Designing a nanobody against a Cyanophyceae deaminase

The target deaminase, possibly a single domain of it: MDWLKRVAEIRKTCNVPAPARNVAIARVWIDETFSELFAFSGKLLREGAVDVPTQPMFKTFEVTGHRRDLDSEYKILEAIAEKYTNNREVKGKIELFTEREPCDSCEYVIKQFRQAFPNIQLNVHHGNIA

The starting nanobody: QLQLQESGPGLVKPSETLSLTCTVSGGSVIEKFTTNGWIRQPPGKGLEWIGHIFYYGETHYNPSLENRVTISVDTSKNQFSLKLSSVTAADTAVYYCARGKGLVIDWRNPDYRGQGTLVTVSS

Backbone model:
Amino acid sequence: MDWLKRVAEIRKTCNVPAPARNVAIARVWIDETFSELFAFSGKLLREGAVDVPTQPMFKTFEVTGHRRDLDSEYKILEAIAEKYTNNREVKGKIELFTEREPCDSCEYVIKQFRQAFPNIQLNVHHGNIA
Amino acid sequence: QLQLQESGPGLVKPSETLSLTCTVSGGSVIEKFTTNGWIRQPPGKGLEWIGHIFYYGETHYNPSLENRVTISVDTSKNQFSLKLSSVTAADTAVYYCARGKGLVIDWRNPDYRGQGTLVTVSS
């Protein structure tokens, strides 16, 4: 998967030029189907993008004085968790890409996701911002 | 209002290729943030996702069928199609074309679905 090419396409389609807003993309293989989700960091609303969760499942904390409950990878993991909250034993794989390395709060969200969905293989990738 | 209509042969011989076309009306076959797909229901069984194609052209197929499935789009005819090679009696089913808004789609309950077409695989 060429993650940076896909990020560029998402930014163009949504009119969110680099370097604003971290972009995260998940490719999700659960229930023998494939899905793609993407999100921008912050309070930005865009058609097709995952937004802030309404009933969050995972805890976050501030890092260097910044809220981490608006992170793009957090939004994505919450959206997936909401869909499967009533089937925690579901099997599958998630490939999650984020442009910036996950902070300590997002690493904690990742750990919580793995604990909540033990039969989903979550692989996390990050880019190097140019 | 967007509508989907399946077309193709209702009878296919074993080892041959099942070929179906879905005609899209009331909208474009390619719209950003949409996904077109195929599902089927064998007699007396639940729905099975076959595969889909994202609006930007990337395809994904059910791993149990992956080596036999091709999904494609013909923008000039406003259609997308399914080819399933090397069919057996196990491929007898009602086949539906379907479409979802977004790239995360529950194919058991798509946003749009055709009426379905029975394809029987019989020697």

The site centers on the target strand T33 to F38. The binder's CDR2 lies against target F34 and E36, its CDR3 runs along S35 to L37, and its CDR1 reaches a patch around target T13 and F38. Residues are numbered sequentially along each chain, not by an antibody scheme. Every structure and binding effect here is a computed estimate, presumably sensible but never measured.

1. What does L103D do to a CDR3 leucine that rests on target E36 and shares a backbone hydrogen bond with it? The candidate ranks far worse than the starting design, which remains the running best. No reliable pose emerges, but a carboxylate beside E36 would plausibly be repelled.

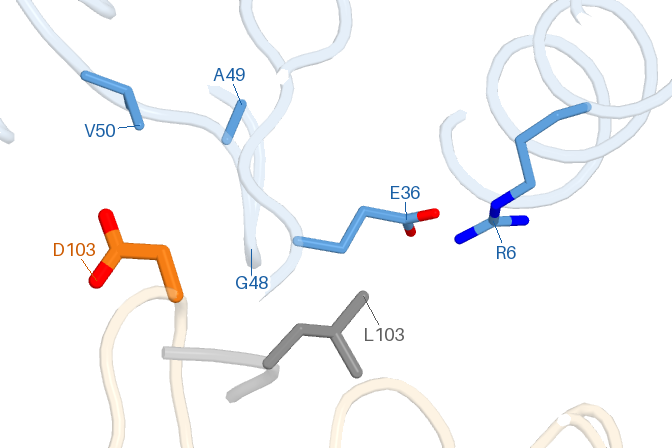
L103D overlaid on the earlier pose, with the old side chain gray, the new one orange, and target residues including E36 and V50 blue. Each close-up shows one of several predicted models, with close polar atoms joined by dashes; the text follows the consensus of the predictions, so the two can differ.

2. How does I105V fare, where the CDR3 isoleucine only grazes target S35 and K83? Computed binding goes up sharply, and this becomes the running best. The valine has no steady target contact, but binder K32 gains a salt bridge to target E47, and binder W49 and F54 reach target W29 and S35, respectively. Binder E58 also escapes the like charge of target E36. The smaller side chain may let the whole interface settle.

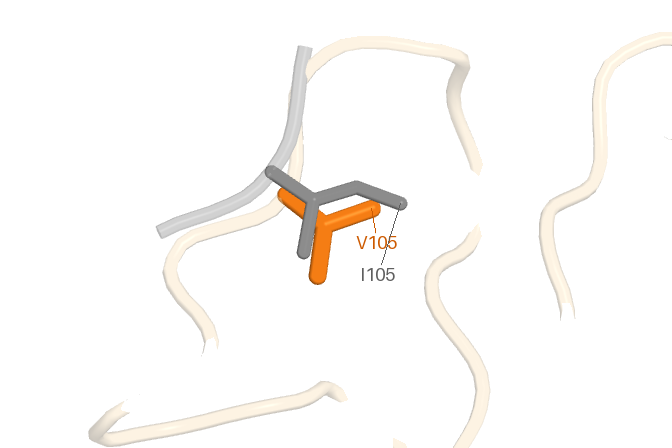
I105V, with no target residue near enough to draw.

3. What follows from Y56K, at a CDR2 tyrosine that lies against target R6 and E36 and hydrogen-bonds to the latter? Binding is predicted to weaken greatly, and the binder cannot be placed with confidence. Although lysine could pair with E36, it gives up the ring and may repel R6.

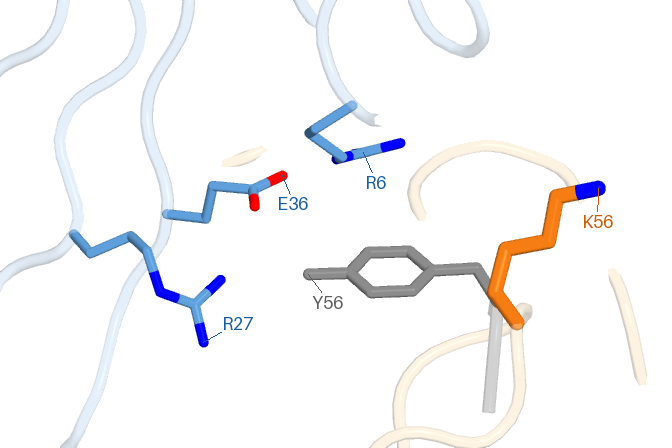
Y56K overlaid on the earlier pose, beside target R6, R27 and E36.

4. What if E58Y and H60V replace CDR2 residues that form a salt bridge with target R27 and lean on target F34, respectively? The pair ranks far worse and yields no dependable pose. Losing the charge pair, the ring contact or both could be responsible.

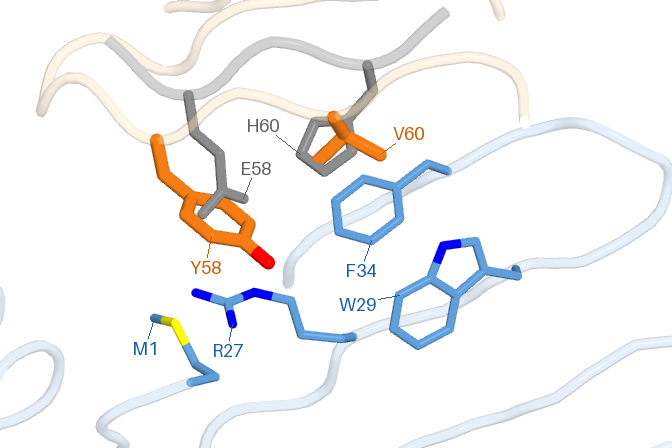
E58Y and H60V with target R27, W29 and F34.

5. How does E58A, at that same salt bridge, combine with V104I, at a CDR3 valine touching target S35 and L37? The candidate is predicted to bind much more weakly. The isoleucine keeps the valine's partners, but the alanine holds nothing steadily, and binder F54 leaves target S35. The missing bridge to R27 is a likely cause, though neither mutation is tested alone.

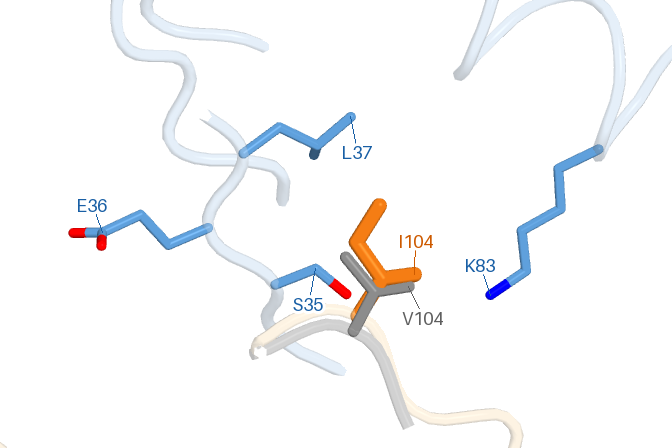
V104I with target S35, E36, L37 and K83.

6. What comes of Y61K, where the tyrosine brushes target W29, together with L103K, where the leucine sits on target E36? Computed binding drops steeply. Binder K61 finds no stable partner, while K103 lies against target L37, A49 and V50 without the backbone bond to E36. The salt bridge from binder K32 to target E47 also goes. A displaced CDR3 may be part of the cost.

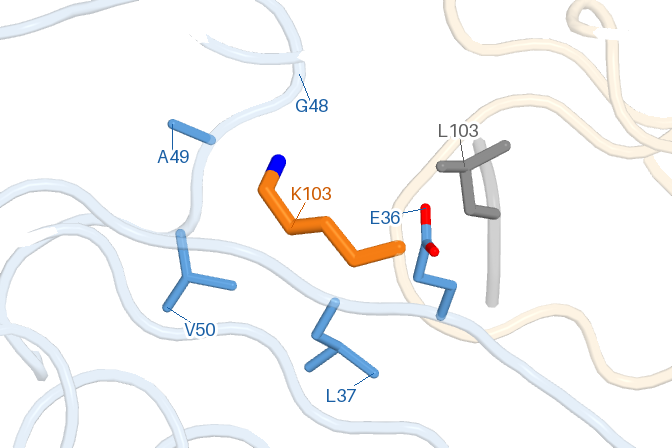
L103K near target E36, L37, A49 and V50, with the old binder overlaid on the new pose.

7. Do H60Y and L103Y suit positions that touch target F34 and E36, respectively? Together they are expected to hurt badly. The pose is too uncertain to read, so crowding by either larger ring is only a guess.

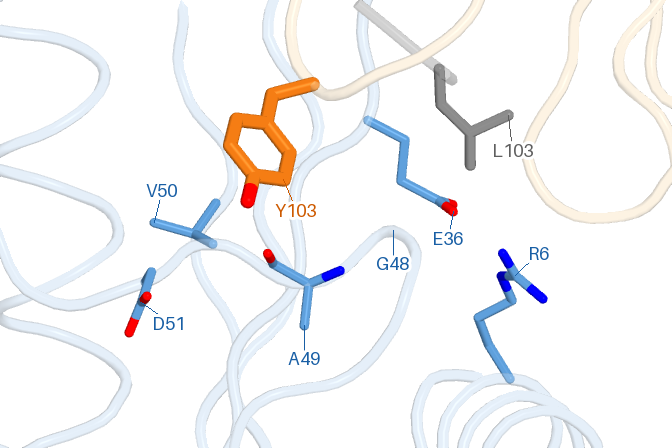
L103Y overlaid on the earlier pose, near target E36, A49 and V50.

8. What happens with F33N and Y61L, when the CDR1 phenylalanine nestles among target T13, C14, F38, E47 and G48 and the tyrosine skims target W29? The candidate ranks far worse. Neither new residue keeps a steady contact, the binder shifts, and its K32 loses target T13 and E47. A small polar asparagine probably cannot replace the ring, although Y61L may contribute.

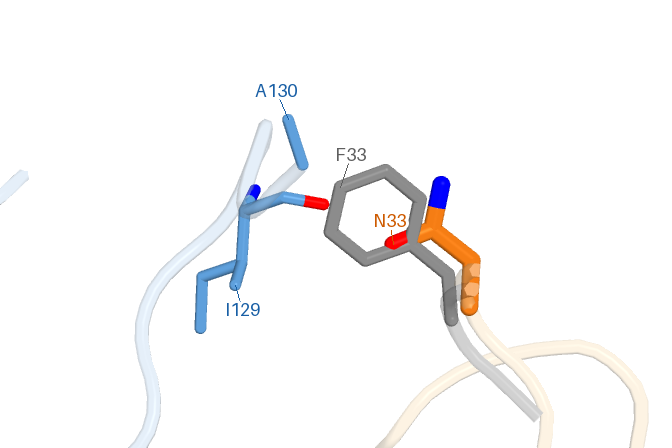
F33N with target I129 and A130, the old binder overlaid on the new pose.

9. What does H60F do at the histidine lying against target F34? Computed binding goes down. The phenylalanine touches both F34 and target R27, while binder Y55 and Y56 gain hydrogen bonds to target E9 and R27, respectively. These added contacts do not explain the decline.

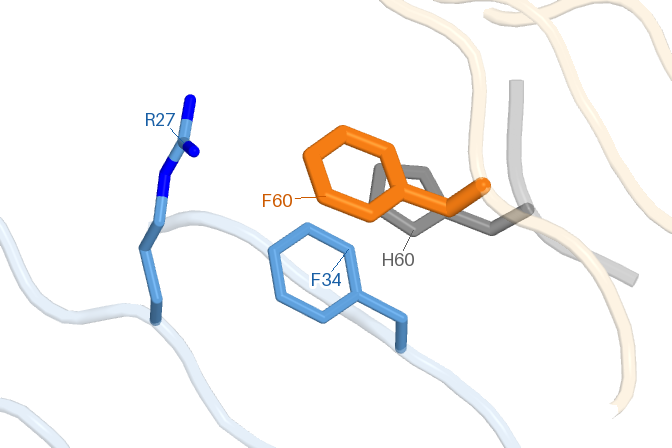
H60F with target R27 and F34.

10. How does L103Y fare alone, replacing the leucine paired with target E36? It is predicted to weaken binding severely. The tyrosine reaches target L37, V50 and A79, but the backbone bond to E36 disappears, as does binder K32's salt bridge. As with lysine, reaching new partners seems to pull this position off the strand.

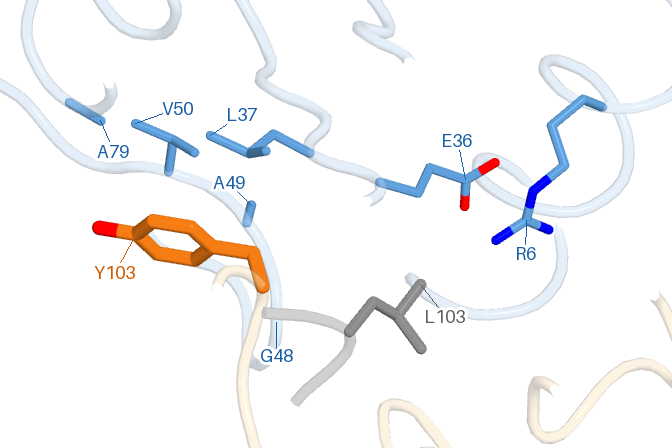
L103Y with target E36, L37, V50 and A79.

11. What about F33H, in the patch around target C14 and F38, with Y55Q, at a CDR2 tyrosine hydrogen-bonded to target R6? Predicted binding falls a long way, and no trustworthy pose remains. Histidine may be too polar for the patch, or glutamine may fail to hold R6, but the effects cannot be separated.

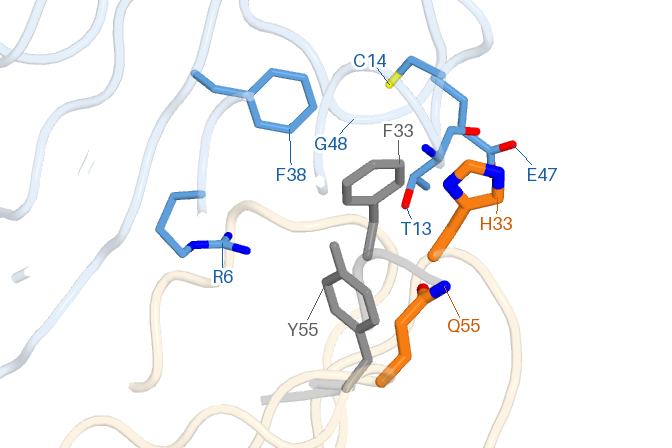
F33H and Y55Q with target R6, T13, C14 and F38.

12. Does T35V matter, given that this CDR1 threonine has no steady contact with the target? It ranks far worse. The valine makes no lasting contact either, yet binder K32 loses its bridge to target E47 and binder Y55 its bond to target R6. The two side chains are similar in size, so the threonine hydroxyl may help shape the binding loops.

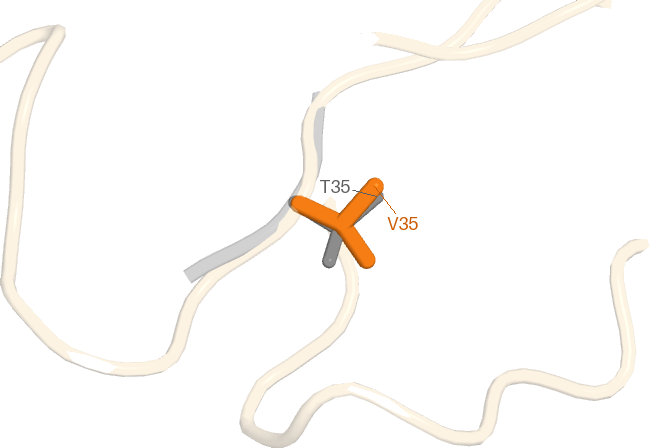
T35V, with no target residue within drawing range.

13. What is the effect of H52W, at a CDR2 histidine resting on target F34? The candidate is predicted to bind more weakly. The tryptophan hydrogen-bonds to target T33 instead, and binder D106 gains a salt bridge to target K83. However, the contacts that arrived with I105V are lost, suggesting that the bulky ring unsettles the wider fit.

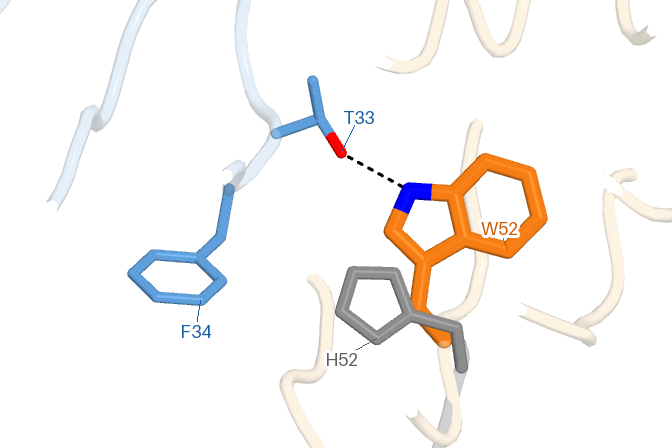
H52W with target T33 and F34.

14. How does F33Y fare, adding a hydroxyl to the ring among target T13, C14, F38, E47 and G48? It is expected to hurt greatly, and the binder's placement becomes uncertain. The patch may have neither room nor a hydrogen-bond partner for the hydroxyl.

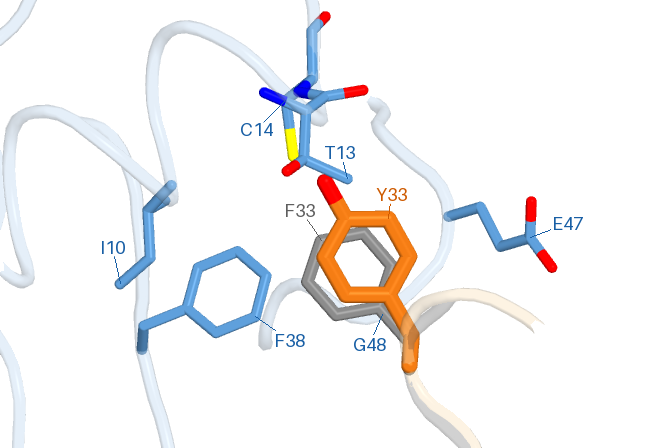
F33Y overlaid on the earlier pose, with target I10, T13, C14 and F38.

15. What do G100N and V104F do in CDR3, where the glycine has no steady target contact and the valine touches target S35 and L37? The candidate is predicted to bind more tightly and becomes the running best. Binder F104 spans target L37 and the helix residues A79, I80 and K83, and forms a backbone bond with target E36. The backbone of binder V105 now bonds to target S35 and K83, and binder H52 to the backbone of target F34. The ring plausibly fills space between strand and helix. The asparagine has no steady target partner, but could contribute by shaping the loop.

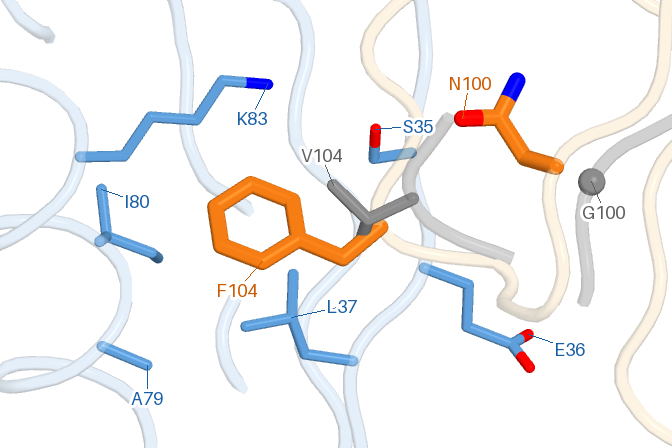
V104F and G100N with target E36, L37, A79, I80 and K83.

16. What if F33T and F104L replace the rings that sit by target C14 and F38 and by target L37 and I80, respectively? Computed binding falls sharply, so the running best stands. The threonine only grazes target E9 and T13, and the leucine scarcely reaches target E36. The binder shifts, bringing its K32 near target K12 and its E48 near target E32, both like-charge pairs. Either ring, or both, may be needed to anchor the pose.

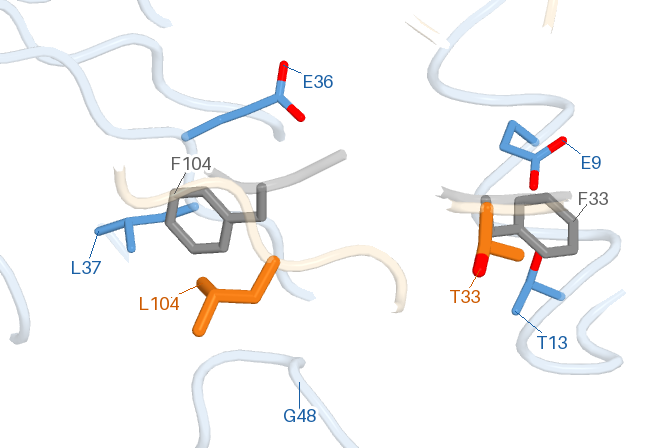
F33T and F104L near target E9, T13 and E36, with the old binder overlaid on the new pose.

The overall best carries I105V, G100N and V104F, ranks far better than the start, and has a confidently predicted interface.

Its sequence: QLQLQESGPGLVKPSETLSLTCTVSGGSVIEKFTTNGWIRQPPGKGLEWIGHIFYYGETHYNPSLENRVTISVDTSKNQFSLKLSSVTAADTAVYYCARNKGLFVDWRNPDYRGQGTLVTVSS

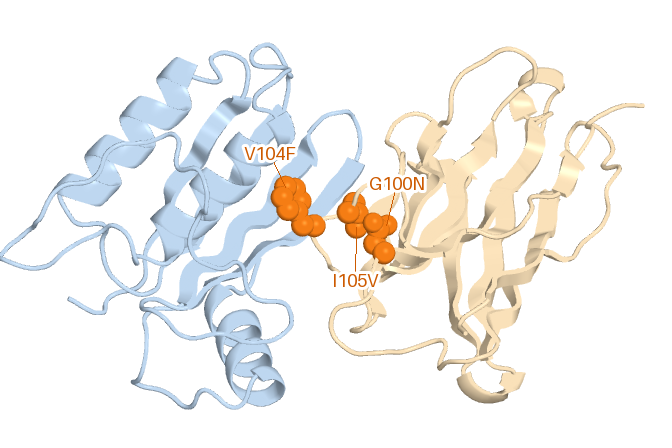
The final complex, with the target pale blue, the binder pale orange, and side chains that differ from the start as orange spheres.

The predictions favor a binder that follows the target's S35 to L37 strand with backbone hydrogen bonds from CDR3. That loop does best with leucine at 103, valine at 105, and phenylalanine at 104 reaching toward target A79 and I80, the last tested only alongside N100. In CDR1, they favor phenylalanine at 33 for the patch around target C14 and F38, a positive K32 opposite target E47, and threonine at 35 in apparent support. In CDR2, they favor histidines at 52 and 60 on target F34, F54 along the strand, tyrosines at 55 and 56 bonding to target R6 and E36, and an acidic E58 facing target R27.

The predictions argue against charge or a large ring at binder position 103, polar replacements at 33, lysine at 56, valine at 35, and larger rings at 52 or 60. New contacts seem to be of little use when they cost the backbone pairing with target E36 or the existing salt bridges to target E47 and R27.